# Nanobody mutations against a bacterial Pleckstrin homology domain-containing protein

Target, a Pleckstrin homology domain-containing protein from Bacillales: MKWIAEMPYYKVGREIIGNEQITVIDERFIHLYADKITTRYHEFLIRELFDISYRHLGSTEGFLYLHTKHGIFSFSIKTDPTGFIKVVRAAINKKHEQH

Starting nanobody, numbered sequentially: QVQLVESGGGLVQAGGSLRLSCTASGRVFNIEFMAWFRQAPGKEREFLATVSAADDRTYYMDSVKGRFTISRDKGKNTVYLQMDSLKPEDTAVYYCTAVIFYGTPHQYWGQGTQVTVSS

Backbone model:
């Protein structure tokens, strides 16, 4: 299965190794397909997705929000989401126009 | 630390109108957006409408577009849902939600308000 667009996101965890606690960065991906968008733990049909937005914290750091039928999901990001947002919004608009 | 309280629900006849309100109180800082959801008996909670705090951009579910209007009062941290042309199918508990930014986004939900539309 081949995705149309990809957006990396991350999650911060902690592990204990020996007597010390260390910070672990877990890199993950959001993938856009023709009819769905997927994350590590969720799959959303495009028709169930109403918007995607971004809160900027630094030059490229921030939070990406998926606005869905089931709730609002947030993702920590470190790369510029502008291109991904544009493509996802276009996919949302295309599905809306088919009705 | 943050509470959302809905009000304005009740019993109304089909074709009637109600205006729901929801006020965020407590440590309310940087609201990203506010939204309305509803849950009918035996059904999943469903999205209805959202308004962005930054630019007041709105989005509506097709089933309520044209009948429901979301708006906000920036000075009072309050969101409204004007519901017109109500149908028995609109009977549900209506929930307000907000995403508020405190270094990271935090989502809060209200307790819900019952709307019952009789024929």
């Amino acid at each position: 299965m081949k995705w149309i667009a990809e957006m990396p996101y991350y999650k911060v965890g902690r592990e204990i190794i020996g007597n010390e606690q260390i910070t672990v960065i877990d890199e993950r991906f959001i993938h856009l397909y023709a009819d769905k968008i997927t994350t590590r733990y969720h799959e959303f049909l495009i028709r169930e997705l109403f918007d995607i937005s971004y809160r900027h914290l630094g030059s490229t750091e921030g939070f990406l929000y998926l606005h869905t039928k089931h709730g609002i999901f947030s993702f920590s990001i470190k790369t510029d989401p502008t291109g991904f947002i544009k493509v996802v919004r276009a996919a949302i608009n295309k599905k809306h126009e088919q009705h | 630390q943050v509470q959302l309280v809905e009000s304005g629900g009740g019993l109304v006849q089909a074709g009637g109108s109600l205006r729901l309100s929801c006020t965020a109180s407590g440590r309310v800082f940087n609201i990203e957006f506010m939204a309305w959801f509803r849950q009918a008996p035996g059904k999943e909670r469903e999205f209805l409408a959202t308004v962005s705090a930054a630019d007041d951009r709105t989005y509506y579910m097709d089933s309520v577009k044209g009948r429901f209007t979301i708006s906000r009062d920036k000075g009072k941290n309050t969101v409204y849902l004007q519901m017109d042309s109500l149908k028995p199918e609109d009977t549900a508990v209506y929930y307000c939600t907000a995403v508020i930014f405190y270094g990271t986004p935090h989502q809060y939900w209200g307790q819900g308000t019952q709307v019952t539309v009789s024929s």

All structures and outcomes described here come from computational prediction, and no affinity has been measured.

## Step 1: F33T+F101Q+T104F+P105W

F33T+F101Q+T104F+P105W is expected to reduce affinity. In the starting binder, Phe33 of CDR1 lies against target Tyr65, His67 and Ile72, while Phe101, Thr104 and Pro105 of CDR3 gather around target Phe63. The variant cannot be placed reliably on the target, and no single mutation can be blamed. The starting sequence remains the working design.

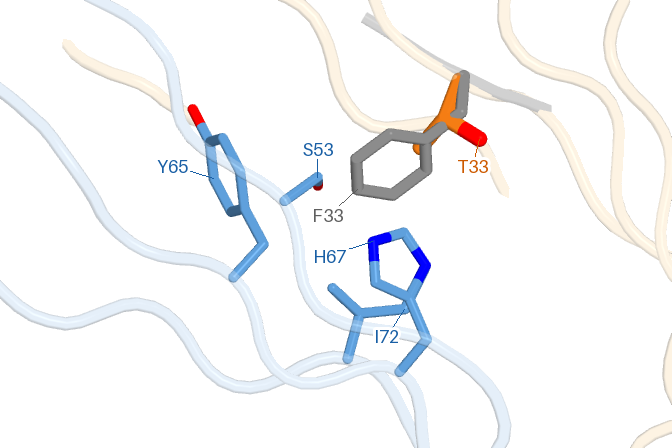
F33T overlaid on the earlier pose, with the old side chain gray, the new one orange, and target Ser53, Tyr65, His67 and Ile72 blue. Here and below, any dashes link polar atoms that lie close in one sampled model; only those that persist from model to model count as bonds in the text.

## Step 2: F33W

F33W is predicted to diminish binding and is dropped. Tryptophan preserves aromatic character, but its larger ring may not fit where phenylalanine meets target Tyr65, His67 and Ile72. Without a dependable model of the complex, crowding remains an inference.

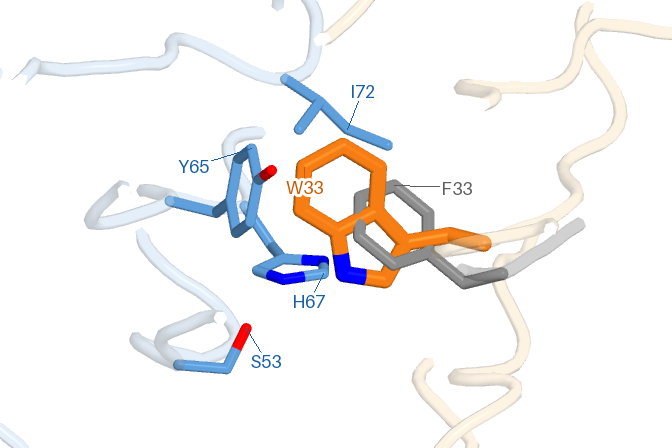
F33W beside target Ser53, Tyr65, His67 and Ile72.

## Step 3: F101W

The F101W variant is expected to be a weaker binder. Binder Phe101 rests on target Arg55, Leu57 and Phe63, whereas the placement of its replacement is uncertain. This patch may also have little room for extra bulk, and phenylalanine stays.

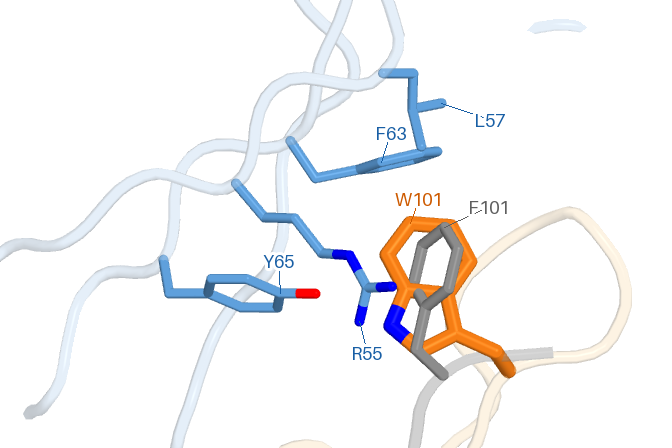
F101W with target Arg55, Leu57, Phe63 and Tyr65.

## Step 4: E32D

E32D leaves predicted affinity essentially unchanged. The shorter CDR1 side chain keeps the salt bridge to target Arg55 and adds packing and a hydrogen bond with target Tyr65, which binder Val99 now also touches. These additions bring no evident benefit, suggesting that either acid serves here. The working design retains Glu32.

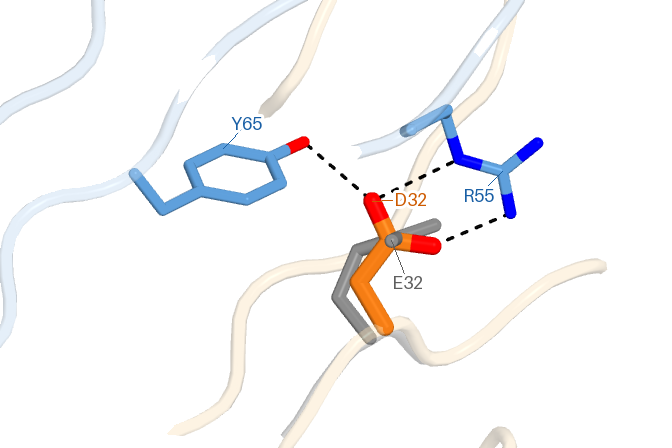
E32D near target Arg55 and Tyr65.

## Step 5: Y59W

Y59W is expected to enhance affinity greatly. Tyr59 in the binder's CDR2 contacts target Phe50, while tryptophan lies against target Asp51 and His67 and forms a hydrogen bond to the aspartate. Binder framework residue Met61 also gains contact with target Lys69. The broader indole ring probably covers these strand residues more fully, and Y59W enters the working design.

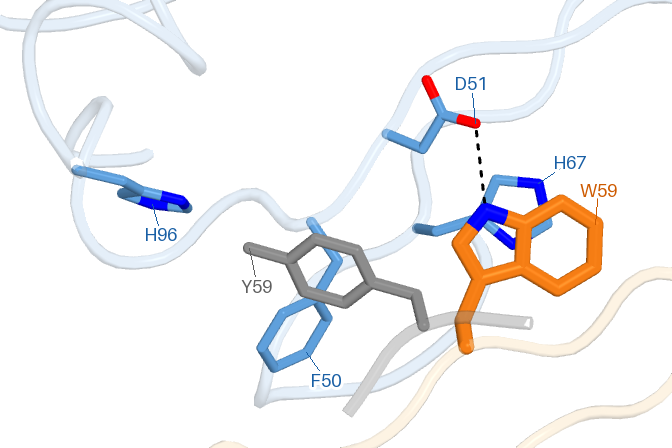
Y59W with target Phe50, Asp51, His67 and His96.

## Step 6: F33L

With F33L, the nanobody is predicted to bind much more weakly. No trustworthy binding geometry emerges once the phenyl ring is removed from target Tyr65, His67 and Ile72. Because leucine is also hydrophobic, the loss suggests that a flat aromatic face matters. Binder Phe33 is kept.

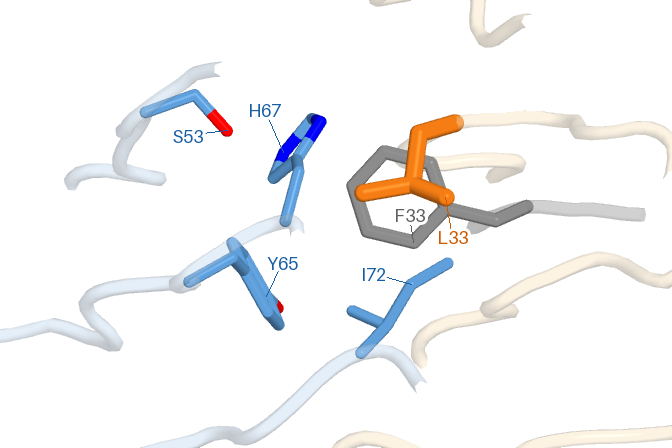
F33L facing target Ser53, Tyr65, His67 and Ile72.

## Step 7: W59L

W59L is predicted to diminish binding. Leucine touches target Phe50 and Asp51 but lacks tryptophan's hydrogen bond and its reach to target His67. Elsewhere, binder Phe33 and Phe37 lose contact with target Ile72 and His70, respectively, although binder Glu46 gains target Lys69. The smaller side chain seems to fill this site less well, and the binder keeps Trp59.

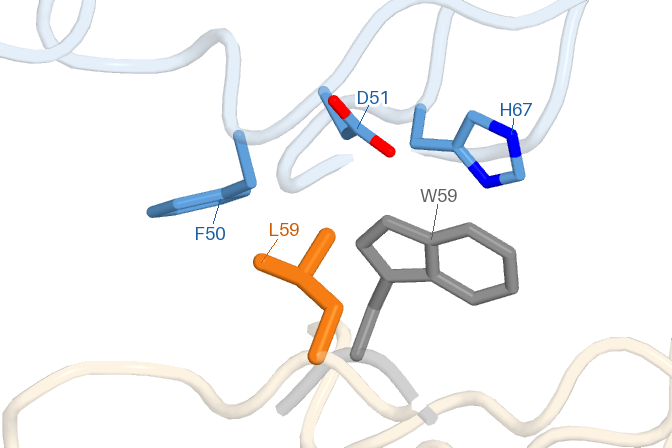
W59L beside target Phe50, Asp51 and His67.

## Step 8: Q107W

Q107W is predicted to boost binding and is carried forward. Gln107 in the binder's CDR3 only grazes target Ile72, and tryptophan makes similarly faint contact with target Ile72 and Ser74. A backbone hydrogen bond between binder Phe47 and target Lys69 disappears. These contacts do not explain the gain.

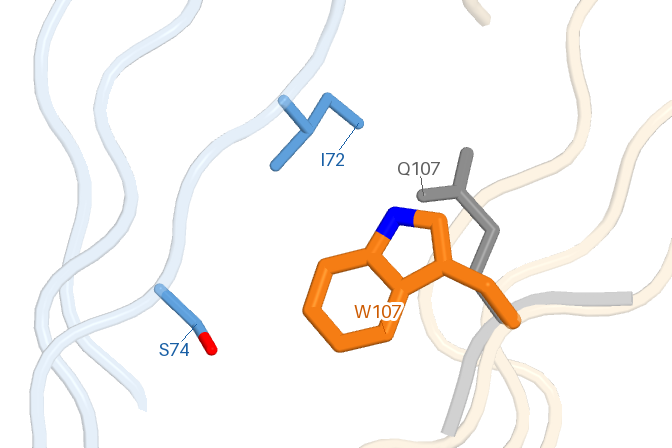
Q107W near target Ile72 and Ser74.

## Step 9: F101K

F101K is expected to reduce affinity sharply and is discarded. It replaces the ring that sits on target Arg55, Leu57 and Phe63 with a flexible, positively charged chain. The new contacts are unresolved, but lysine plausibly suits neither the hydrophobic residues nor the like-charged arginine.

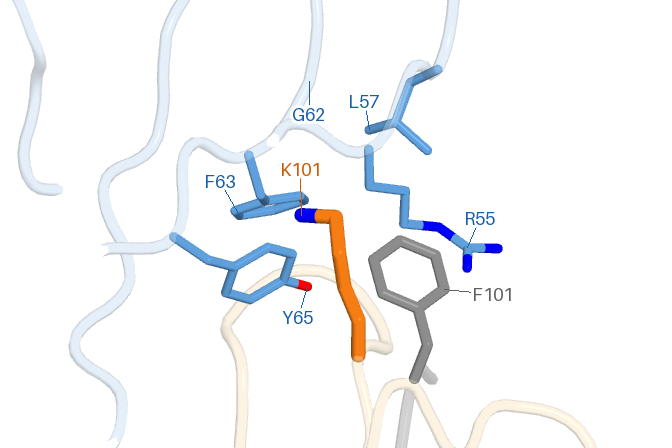
F101K overlaid on the earlier pose, with target Arg55, Leu57, Phe63 and Tyr65.

## Step 10: W59N+T104M+P105I+W107S

W59N+T104M+P105I+W107S is expected to give a far weaker binder and is not adopted. It removes both acquired tryptophans and alters the CDR3 residues lying on target Phe63 and Tyr65. Losing the tryptophans probably contributes, but the complex is too uncertain to interpret and the individual effects cannot be separated.

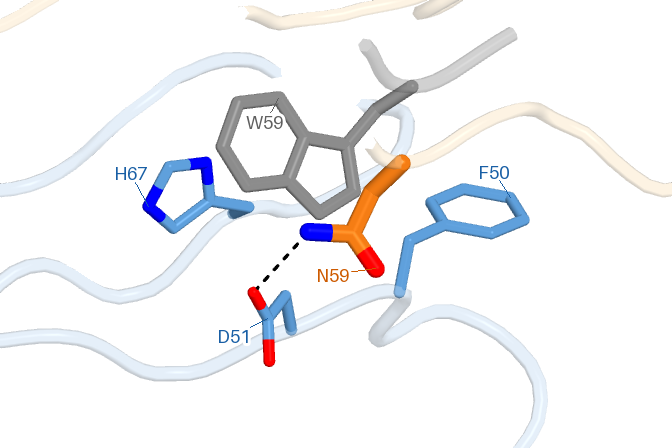
W59N with target Phe50, Asp51 and His67.

## Step 11: F33K

For F33K, binding is predicted to diminish greatly, so the working design is unchanged. Lysine would put a charge where an aromatic ring meets target Tyr65, His67 and Ile72. Shielding that charge from water could be costly, though no reliable arrangement is available to show it.

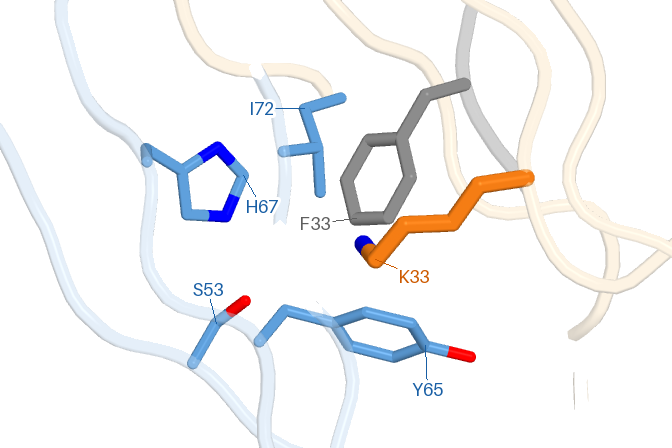
F33K beside target Ser53, Tyr65, His67 and Ile72.

## Step 12: N30S+R57K+F101L+T104E

The N30S+R57K+F101L+T104E variant is predicted to bind more tightly. In CDR1, binder Ser30 gives up asparagine's glancing contact with target Arg55. In CDR2, binder Lys57 behaves like the arginine it replaces, forming a salt bridge with target Asp51 while lying near the like charge of target Arg89.

Binder Leu101 keeps target Arg55 and Phe63 but loses target Leu57. Binder Glu104 rests on target Phe63 as threonine does, and binder Pro105 gains target Ser74. These modest shifts offer no clear explanation, and no mutation can be credited alone. All four join the working design.

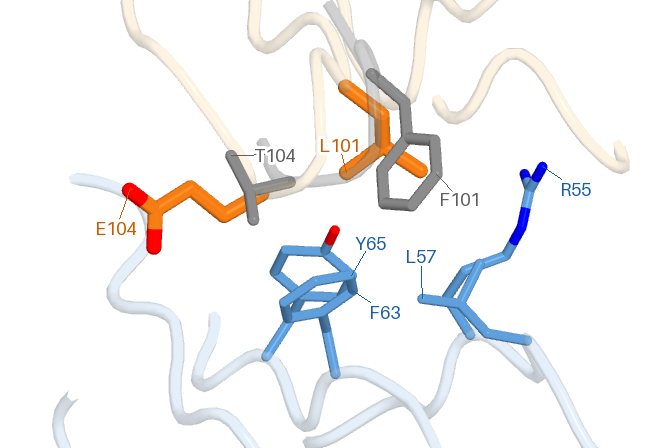
F101L+T104E with target Arg55, Leu57, Phe63 and Tyr65.

## Step 13: K57R+W59Y+L101F+W107E

K57R+W59Y+L101F+W107E is expected to reduce affinity markedly and is set aside. Binder Arg57 preserves the salt bridge, binder Phe101 regains target Leu57, and binder Val99 picks up target Ile72. Binder Tyr59 touches target Phe50 and hydrogen-bonds to target Asp51 but misses target His67, while binder Glu107 has no persistent partner.

Removal of the two tryptophans is again a plausible cause. Binder Trp59 lacks the hydrogen bond in the working design, which hints that its value lies more in surface coverage.

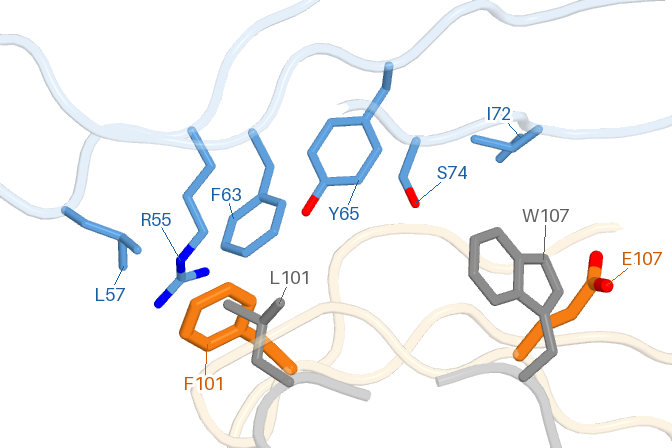
L101F+W107E with target Arg55, Leu57, Phe63, Tyr65, Ile72 and Ser74.

## Step 14: P105T

With P105T, the design is predicted to bind far more weakly. Binder Pro105 spans target Phe63, Tyr65 and Ser74, but threonine retains only the serine contact, and binder Glu104 also loses target Phe63. The proline ring probably both fits against the aromatic side chains and holds CDR3 in shape. Proline is retained.

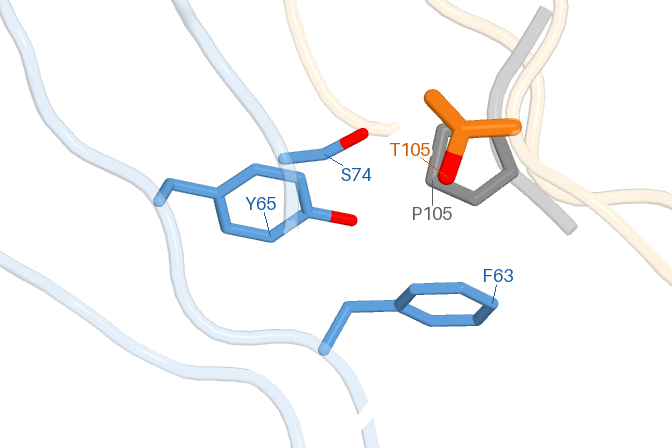
P105T beside target Phe63, Tyr65 and Ser74.

## Step 15: E32G+W59E+L101F+G103S

The E32G+W59E+L101F+G103S variant is expected to be a much weaker binder and is not kept. E32G removes the side chain that pairs with target Arg55 and hydrogen-bonds to target Tyr65, and W59E would bring a negative charge near target Asp51. The other two mutations lie by target Phe63. Lost pairing and charge repulsion are reasonable suspects, but neither is isolated and the binding mode is unclear.

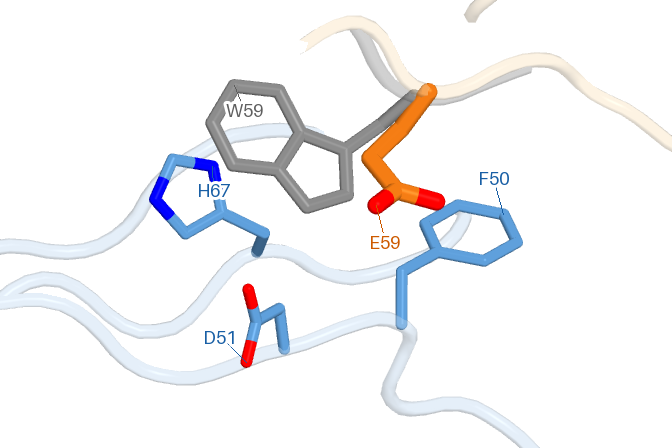
W59E overlaid on the earlier pose, with target Phe50, Asp51 and His67.

## Step 16: F33V

F33V is predicted to diminish binding severely. The variant has no well-defined position on the target, but valine is probably too short to span target Tyr65, His67 and Ile72 as phenylalanine does. Binder Phe33 remains.

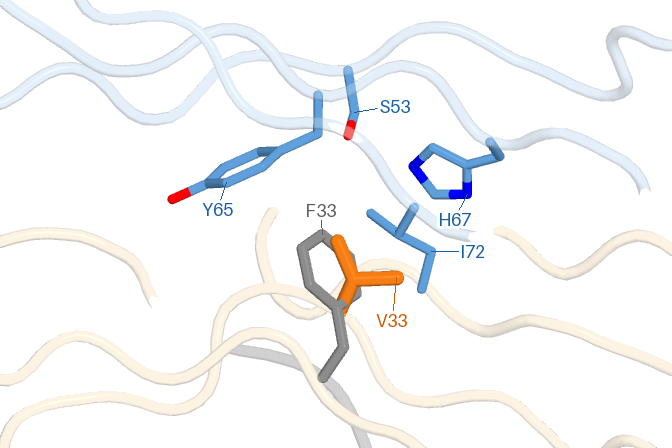
F33V facing target Ser53, Tyr65, His67 and Ile72.

## Final design: N30S+R57K+Y59W+F101L+T104E+Q107W

The best design overall is the one from step 12: QVQLVESGGGLVQAGGSLRLSCTASGRVFSIEFMAWFRQAPGKEREFLATVSAADDKTWYMDSVKGRFTISRDKGKNTVYLQMDSLKPEDTAVYYCTAVILYGEPHWYWGQGTQVTVSS

It is predicted to bind far more tightly than the starting nanobody, although its modelled interface is only moderately certain.

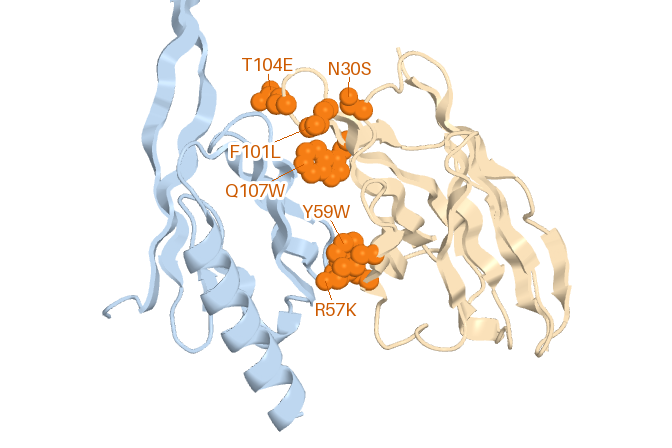
The final complex, with the target pale blue, the binder pale orange and the side chains that differ from the start as orange spheres.

## What the predictions favor

The predictions favor a binder that covers the target's strands with closely matched rings. At binder position 33, phenylalanine suits target Tyr65, His67 and Ile72 better than larger, aliphatic or positively charged replacements. At binder position 59, tryptophan outperforms tyrosine and leucine, probably by reaching across target Phe50, Asp51 and His67. Binder Pro105 is strongly preferred to threonine against target Phe63 and Tyr65.

Binder position 101 appears to need a moderately sized hydrophobic residue, either leucine or phenylalanine. Either acid at binder position 32 pairs with target Arg55, and lysine or arginine at binder position 57 pairs with target Asp51. Binder Trp107 helps for unclear reasons, while the binder's Ser30, Lys57, Leu101 and Glu104 are supported only as a group. The predictions argue against replacing binder Phe33, Trp59 or Pro105, and against tryptophan or lysine at binder position 101.